The target is a PAAR repeat-containing protein from Burkholderia.

Target sequence: MSSAFIREGDTTSHGGRVLACTSTNIVFGKPLALEGDMVSCPKCGGVYPIVGVRVRSMTFGGRAVATDGDKTACGATLIASQGMATVEPTSGAGGSVGAGKSVVSQTIARACP

Starting nanobody, numbered sequentially along its chain: EVQLVESGGGLVQPGRSLTLSCAASGFISIPDPMGWYRQAPGKQRELVALISRRWTDYADSVKGRFTISRDNAKNSIYLQMNSLRPEDTALYYCAKHTTTITGTTLHFYVYWGQGTQVTVSS

Structure prediction before any mutation:
């Protein structure tokens, strides 16, 4: 079963949006999203990285591509806006940063003084 | 080492306008989303507006009244606040969101400024 790429600007089940993609790979005019790319979430009131990637057969810079149905740190589901550009999973499934294993740390840093 | 300095807060009457500024220094990654949050006394900090390279998002309570913008040459973001209401009274924080990967562990960080006070009262 192939999985559609997530791209900058794609939405989530929480009404959020993929805000910035670090990839230079363009899919139908928009950068594709990778693990760790940041997603707005108005329902959860913040910005959350893509963490629950399910397909790890294609990576760029050590980050797996995000595909339709992948999760953000707040639990929102990514929704692909196109179905033609896809990736096939291969044996060996996601690594330790893959679906459900990511460690998400939030650090509050204030300028002093 | 990322430092965020907010300015532009003050006391204003309802219905008036105010512009907040946030200057960023230190290491800045262009794709990292920046934004404004606010916290009123006794309340949780809430998201107000976000800006990234190509997208903006707003809390429902400020849509149509507030506009976020960015000047990349000055490493700064701004929040134009129009039609201010007493319920907009809060300490406003600039924030920068970033991720890093160490080995196989994803780390997510939010960098905060010290905040600038906005008070809307008759």
């Amino acid at each position: 079963m192939s999985s559609a790429f997530i791209r900058e600007g794609d939405t989530t089940s929480h009404g959020g949006r993929v805000l910035a993609c670090t990839s230079t790979n363009i899919v139908f005019g928009k950068p594709l999203a990778l693990e760790g790319d940041m997603v707005s979430c108005p329902k959860c009131g913040g910005v959350y990285p893509i963490v629950g990637v399910r397909v790890r057969s294609m990576t760029f810079g050590g980050r797996a591509v995000a595909t339709d149905g992948d999760k953000t740190a707040c639990g929102a589901t990514l929704i692909a806006s196109q179905g033609m550009a896809t990736v096939e999973p291969t044996s060996g499934a996601g690594g330790s940063v893959g679906a459900g294993k990511s460690v998400v740390s939030q650090t509050i840093a204030r300028a002093c003084p | 080492e990322v430092q965020l300095v907010e300015s532009g807060g003050g006391l204003v009457q309802p219905g008036r306008s105010l512009t907040l500024s946030c200057a960023a220094s230190g290491f800045i990654s262009i794709p990292d989303p920046m934004g404004w949050y606010r916290q009123a006394p006794g309340k949780q900090r809430e998201l107000v507006a976000l800006i990234s390279r190509r997208w903006t998002d707003y809390a429902d309570s400020v849509k149509g009244r507030f506009t976020i913008s960015r000047d990349n040459a000055k490493n700064s973001i701004y929040l134009q606040m129009n039609s201010l209401r007493p319920e907009d009274t809060a300490l406003y924080y600039c924030a920068k969101h970033t991720t890093t990967i160490t080995g196989t562990t994803l780390h997510f960080y939010v960098y905060w400024g010290q905040g600038t006070q906005v008070t809307v009262s008759s």

Every structure here is computed, and every verdict on binding is a prediction from a modelled interface, not a measurement.

## Position 106

Our model estimates that L to I at position 106 leaves binding about the same. In the binder's CDR3, L106 rests against the target's G36 and P49. Isoleucine, equally hydrophobic, keeps both and reaches target E35, while elsewhere binder R53 loses its salt bridge to target E8. The starting design remains our best so far, the incumbent.

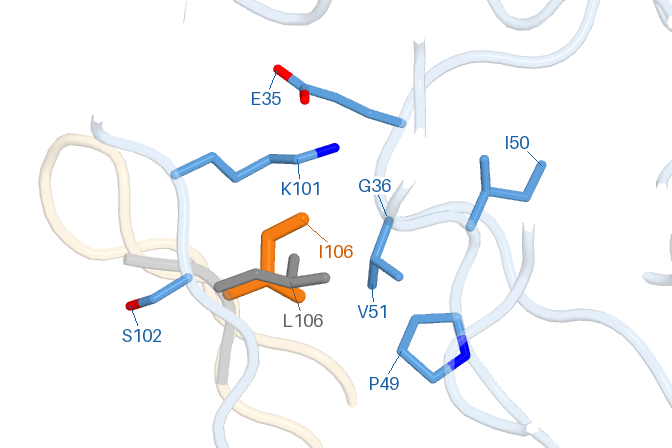
L to I at position 106, with the old side chain gray, the new one orange, and target residues including E35, G36 and P49 blue. Only one of the repeated predictions is pictured each time, with dashes for its possible hydrogen bonds; the text goes by what most predictions agree on, which may be fewer bonds.

## Position 57

In this model, D to N at position 57 appears to leave the binder far worse at binding. D57, in CDR2, hydrogen-bonds to target S40, whereas the mutant cannot be placed reliably on the target. Asparagine is similar in size but neutral, which suggests that the carboxylate matters. We keep aspartate.

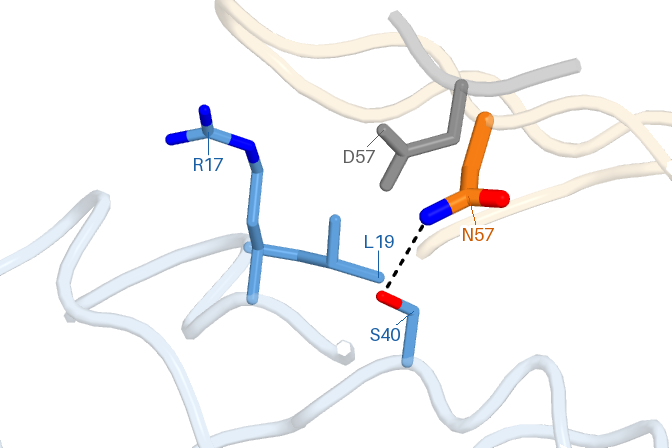
D to N at position 57, with target R17, L19 and S40.

## Position 104

When you substitute T to G at position 104, predicted affinity holds. Neither residue makes a lasting target contact from this spot in CDR3, so the side chain seems dispensable. Binder W55 gains a hydrogen bond to target E8, but the incumbent stays.

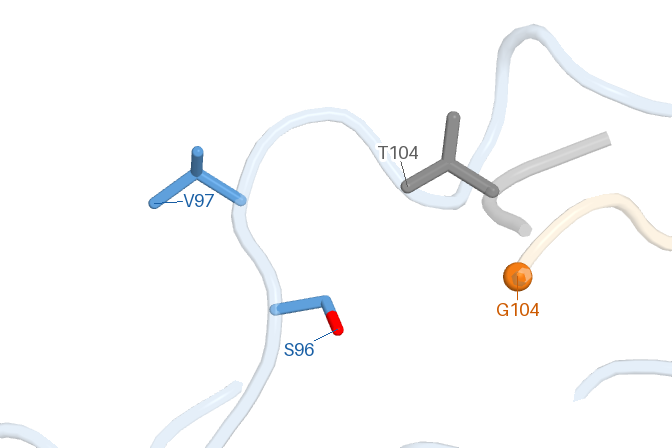
T to G at position 104, with target S96 and V97.

## Position 31

Introduced into the incumbent, P to Y at position 31 produces a gain in predicted binding. This CDR1 proline only grazes target A20, while tyrosine lies against target C21 and T22. The larger ring probably covers surface that proline cannot reach. We carry Y31 forward.

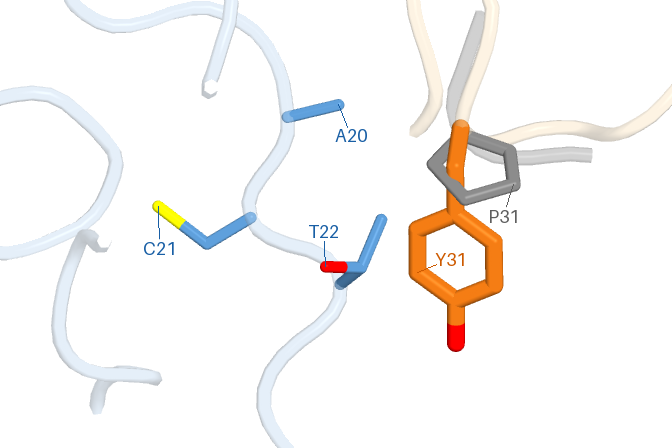
P to Y at position 31, with target A20, C21 and T22.

## Position 33

With P to V at position 33, modelled binding improves greatly. Either residue at this CDR1 position touches the target's hydrophobic L19 and M38. Nearby, though, binder L50 now reaches target L19, and binder W55 hydrogen-bonds to target E8. Perhaps removing proline's backbone constraint lets the neighbours settle more closely. V33 joins the incumbent.

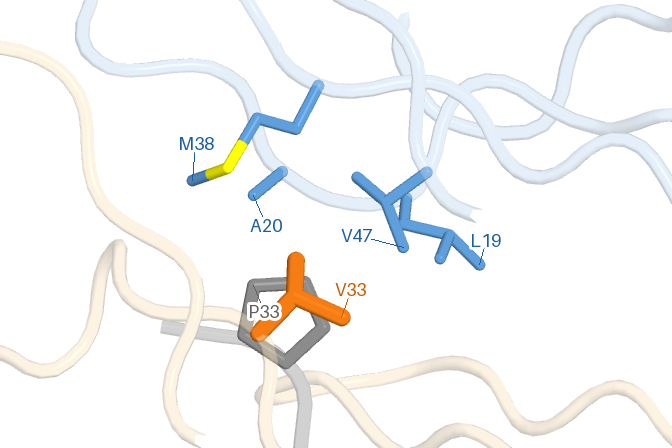
P to V at position 33, with target L19, M38 and V47.

## Aspartate at 109

Our model estimates that Y to D at position 109 makes no real difference to binding. In the incumbent, this CDR3 tyrosine has no consistent partner, and aspartate merely brushes target T107 and I108. There seems little to lose or gain, and we keep tyrosine.

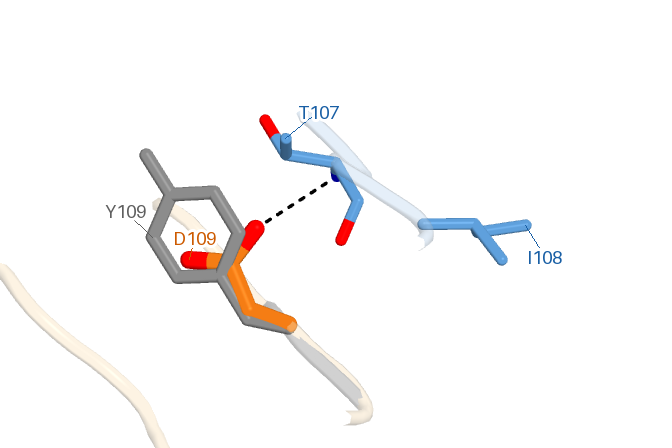
Y to D at position 109, with target T107 and I108 and the old binder laid onto the new pose.

## Histidine at 109

In this model, Y to H at position 109 appears to leave binding no better or worse. The smaller ring only skims target T107, where tyrosine has no firm contact either. This looks like a tolerant position, and the incumbent stands.

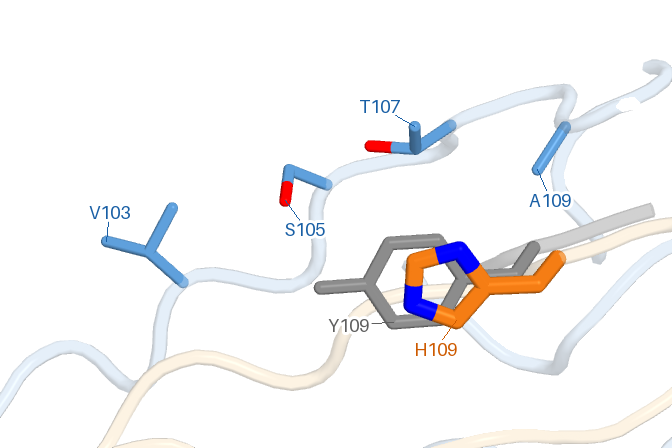
Y to H at position 109, with target S105, T107 and A109.

## Positions 57 and 108

When you combine D to Y at position 57 with F to N at position 108, predicted affinity falls sharply. Y57 meets target P42 but gives up the hydrogen bond to S40. In CDR3, N108 keeps target P49, loses M38 and V47, and bonds backbone to backbone with target S105. The binder also shifts. Losing aspartate is a plausible cause, given the earlier mutant there, but we cannot separate the substitutions. Neither is kept.

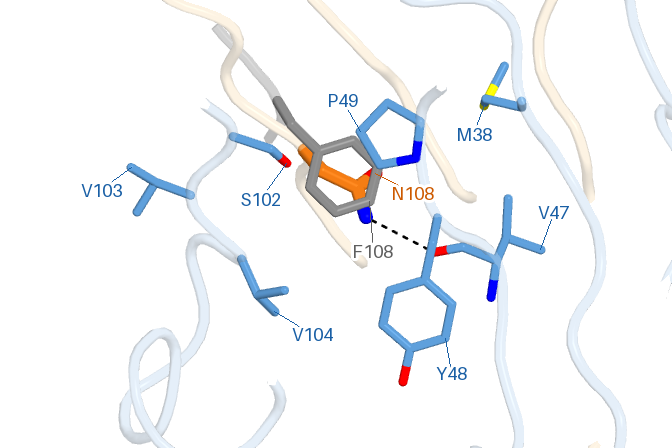
F to N at position 108, with target M38, V47 and P49.

## Isoleucine at 50

Introduced into the incumbent, L to I at position 50 produces a loss in computed binding. Both side chains reach from CDR2 to target L19, S40 and V47, and the mutant even adds contacts elsewhere, such as binder V33 against target V47. So the contacts don't explain this one. Leucine stays.

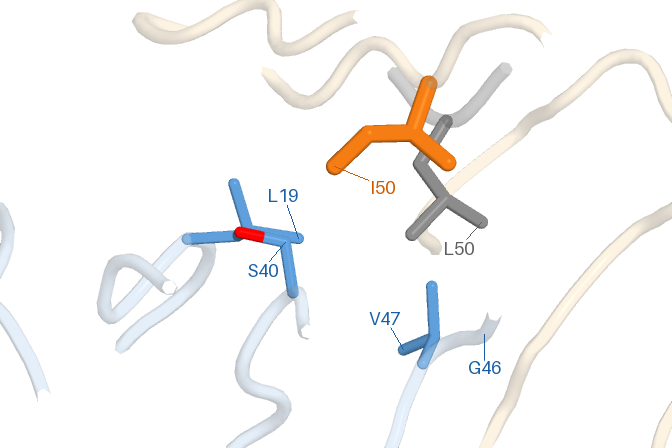
L to I at position 50, with target L19, S40 and V47.

## Position 97

Predicted binding worsens with H to F at position 97. Either ring, here in CDR3, leans on target V47. But the binder moves, bringing its Y93 against target C112 and its F108 into a backbone bond with target Q106. Histidine's smaller, polar ring may suit the original arrangement better, and we keep it.

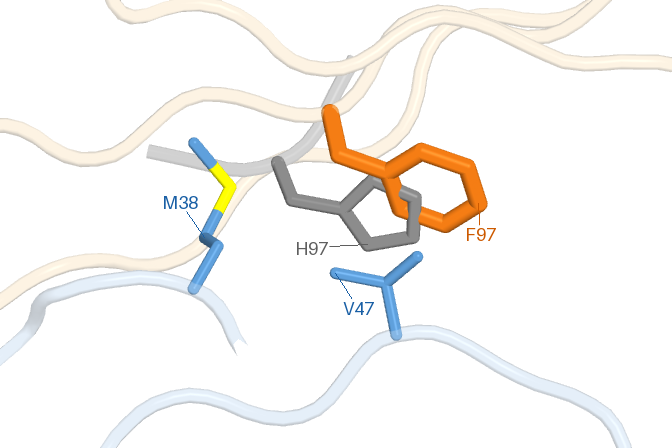
H to F at position 97, with target M38 and V47.

## Positions 50 and 99

Our model estimates that L to D at position 50, together with T to S at position 99, greatly diminishes binding. D50 retains target V47 but lets go of L19 and S40, and the pose changes. In CDR3, S99 trades contact with target M38 for hydrogen bonds to target R63 and the backbone of G36. A charge beside hydrophobic residues may cost more than those bonds repay, though neither substitution is tested alone. The incumbent stays.

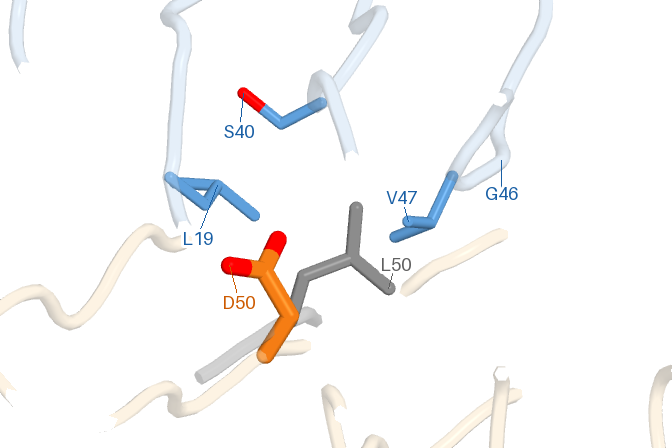
L to D at position 50, with target L19, S40 and V47.

## Positions 109 and 111

In this model, Y to K at position 109 plus Y to H at position 111 appears to leave binding where it is. The binder shifts and its lysine lies along target Q106, while position 111 has no stable partner before or after. This end of CDR3 again seems permissive. We adopt neither.

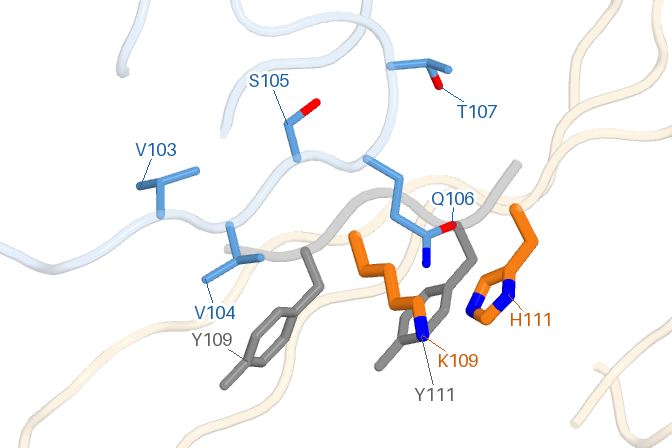
Y to K at position 109 and Y to H at position 111, with target V103 through T107.

## Valine at 50

When you substitute L to V at position 50, expected affinity holds. The shorter valine keeps target L19 but loses S40 and V47. Meanwhile, in the binder's framework, Y37 meets target G46, and L47 gains target P42 and a backbone bond to target G45, which may compensate. Valine branches just as isoleucine does, so branching alone can't explain that earlier loss. We stay with leucine.

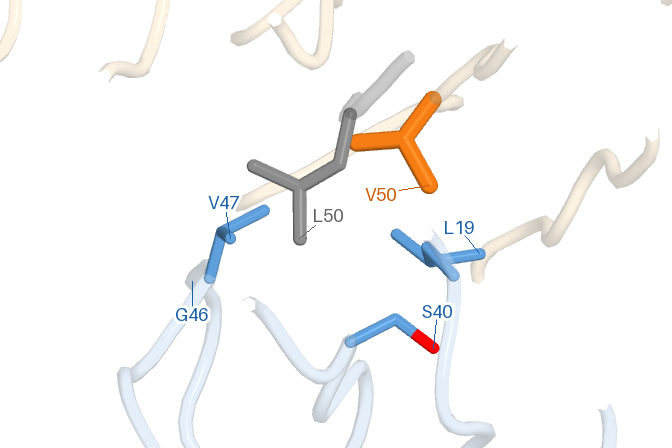
L to V at position 50, with target L19, S40 and V47.

## Positions 53 and 97

Introduced together, R to Y at position 53 and H to N at position 97 produce a loss in predicted binding. In CDR2, R53 lightly touches target E8 and C21, while tyrosine finds no regular partner. N97 still meets target V47. Losing a positive charge near the glutamate could matter, as could losing histidine's ring, and we can't tell which. Both are set aside.

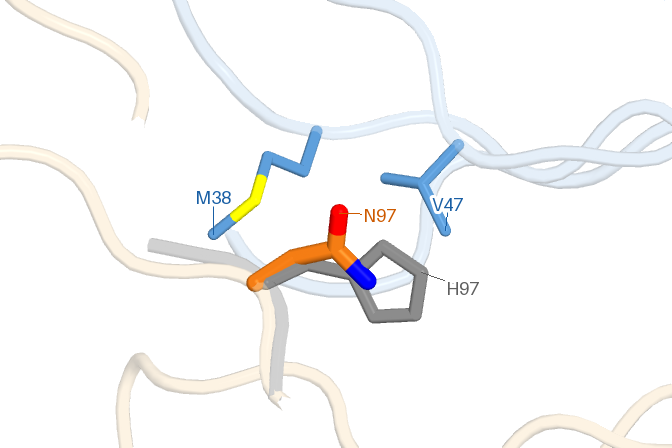
H to N at position 97, with target M38 and V47 and the old binder laid onto the new pose.

## Positions 57 and 101

With D to Q at position 57 and I to Q at position 101, modelled binding worsens greatly. The incumbent bonds to target S40 through D57 and rests I101, in CDR3, against target R63. The mutant has no dependable pose to compare. That fits a need for aspartate, although position 101 may contribute. We keep the incumbent.

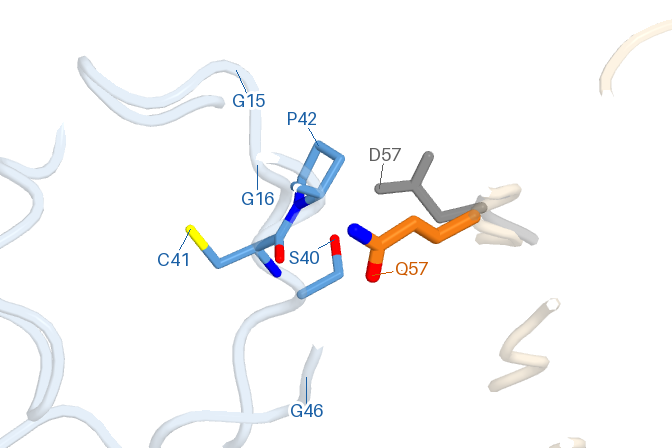
D to Q at position 57, with target S40, C41 and P42 and the mutant laid onto the earlier design's pose.

## Histidine at 104

Our model estimates that T to H at position 104 leaves binding essentially unchanged. Histidine, like threonine and glycine, forms no persistent target contact, which probably explains why size matters so little here. Threonine stays.

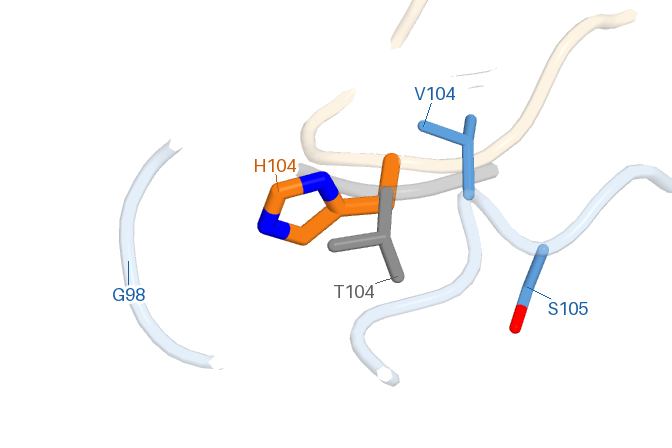
T to H at position 104, with target G98, V104 and S105.

## Positions 104 and 110

In this model, T to G at position 104 with V to T at position 110 appears to make binding neither stronger nor weaker. Neither CDR3 position holds on to the target before or after, so these side chains presumably contribute little. The incumbent is unchanged.

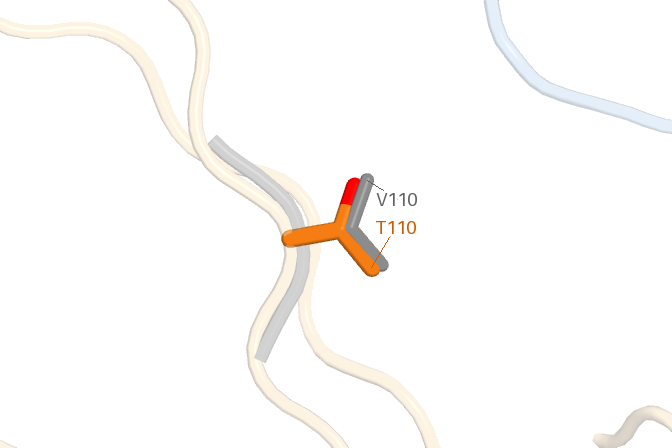
V to T at position 110, with the old binder laid onto the new pose and no target residue close enough to draw.

## Positions 106 and 108

When you combine L to I at position 106 with F to V at position 108, predicted affinity rises. Binder I106 keeps target G36 and P49, adds K101, and forms backbone hydrogen bonds with target S102 and V104. Binder V108 gives up target M38 and V47, keeps P49, and pairs its backbone with target V104 and Q106. Elsewhere, binder W55 loses target L19.

Both new residues are beta-branched and favor extended backbones, so they may help CDR3 lie alongside this target strand. Isoleucine alone makes no difference in the starting design, but valine is never tried alone, so the credit goes to the pair. We carry both forward.

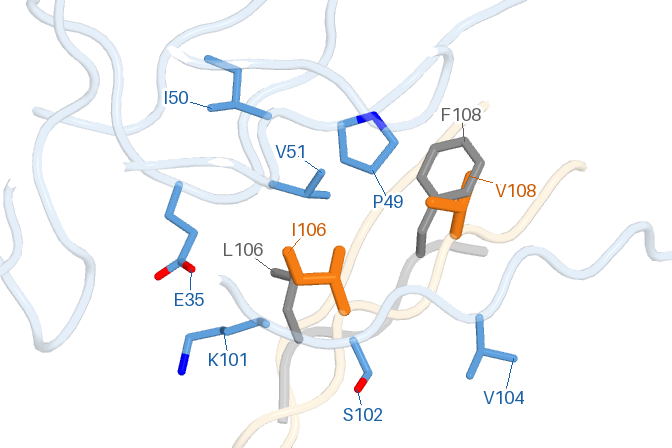
L to I at position 106 and F to V at position 108, with target P49, K101, S102 and V104.

## The overall best

The top-ranked design carries Y31, V33, I106 and V108. It is predicted to bind far better than the start, with a confidently modelled interface.

Its sequence: EVQLVESGGGLVQPGRSLTLSCAASGFISIYDVMGWYRQAPGKQRELVALISRRWTDYADSVKGRFTISRDNAKNSIYLQMNSLRPEDTALYYCAKHTTTITGTTIHVYVYWGQGTQVTVSS

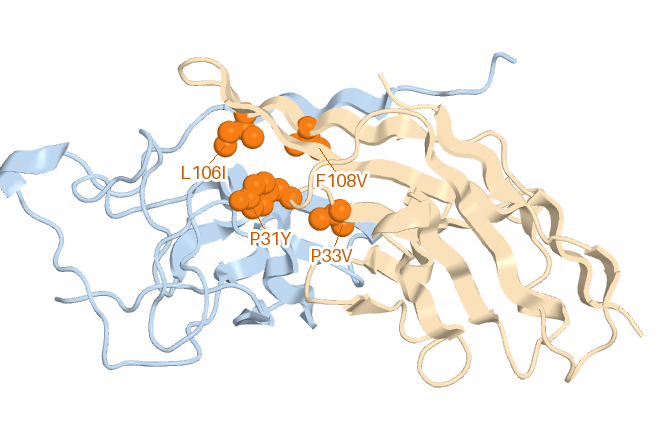
The whole final complex, with the target pale blue, the binder pale orange, and side chains that differ from the start as orange spheres.

So what does this target want from a binder? Around its hydrophobic L19, M38 and V47, the predictions favor a binder with valine at 33, leucine or valine at 50, and histidine at 97. They also favor tyrosine at 31, reaching target C21 and T22. In CDR2, the preferred design adds polar contacts: D57 to target S40, S52 to the backbone of target L19, and R54 and W55 to target E8. Of these, only the aspartate is tested by substitution.

In CDR3, the predictions favor the beta-branched hydrophobic pair I106 and V108 against target P49, with the binder's backbone pairing along the target from S102 to I108. Binder positions 104 and 109 through 111 look tolerant, although they are varied only before that pairing forms.

Above all, the predictions argue against replacing the binder's D57, since every mutant that does so fares far worse. They also disfavor isoleucine at 50 and phenylalanine at 97 and, less certainly, a negative charge at 50, beside the target's hydrophobic patch.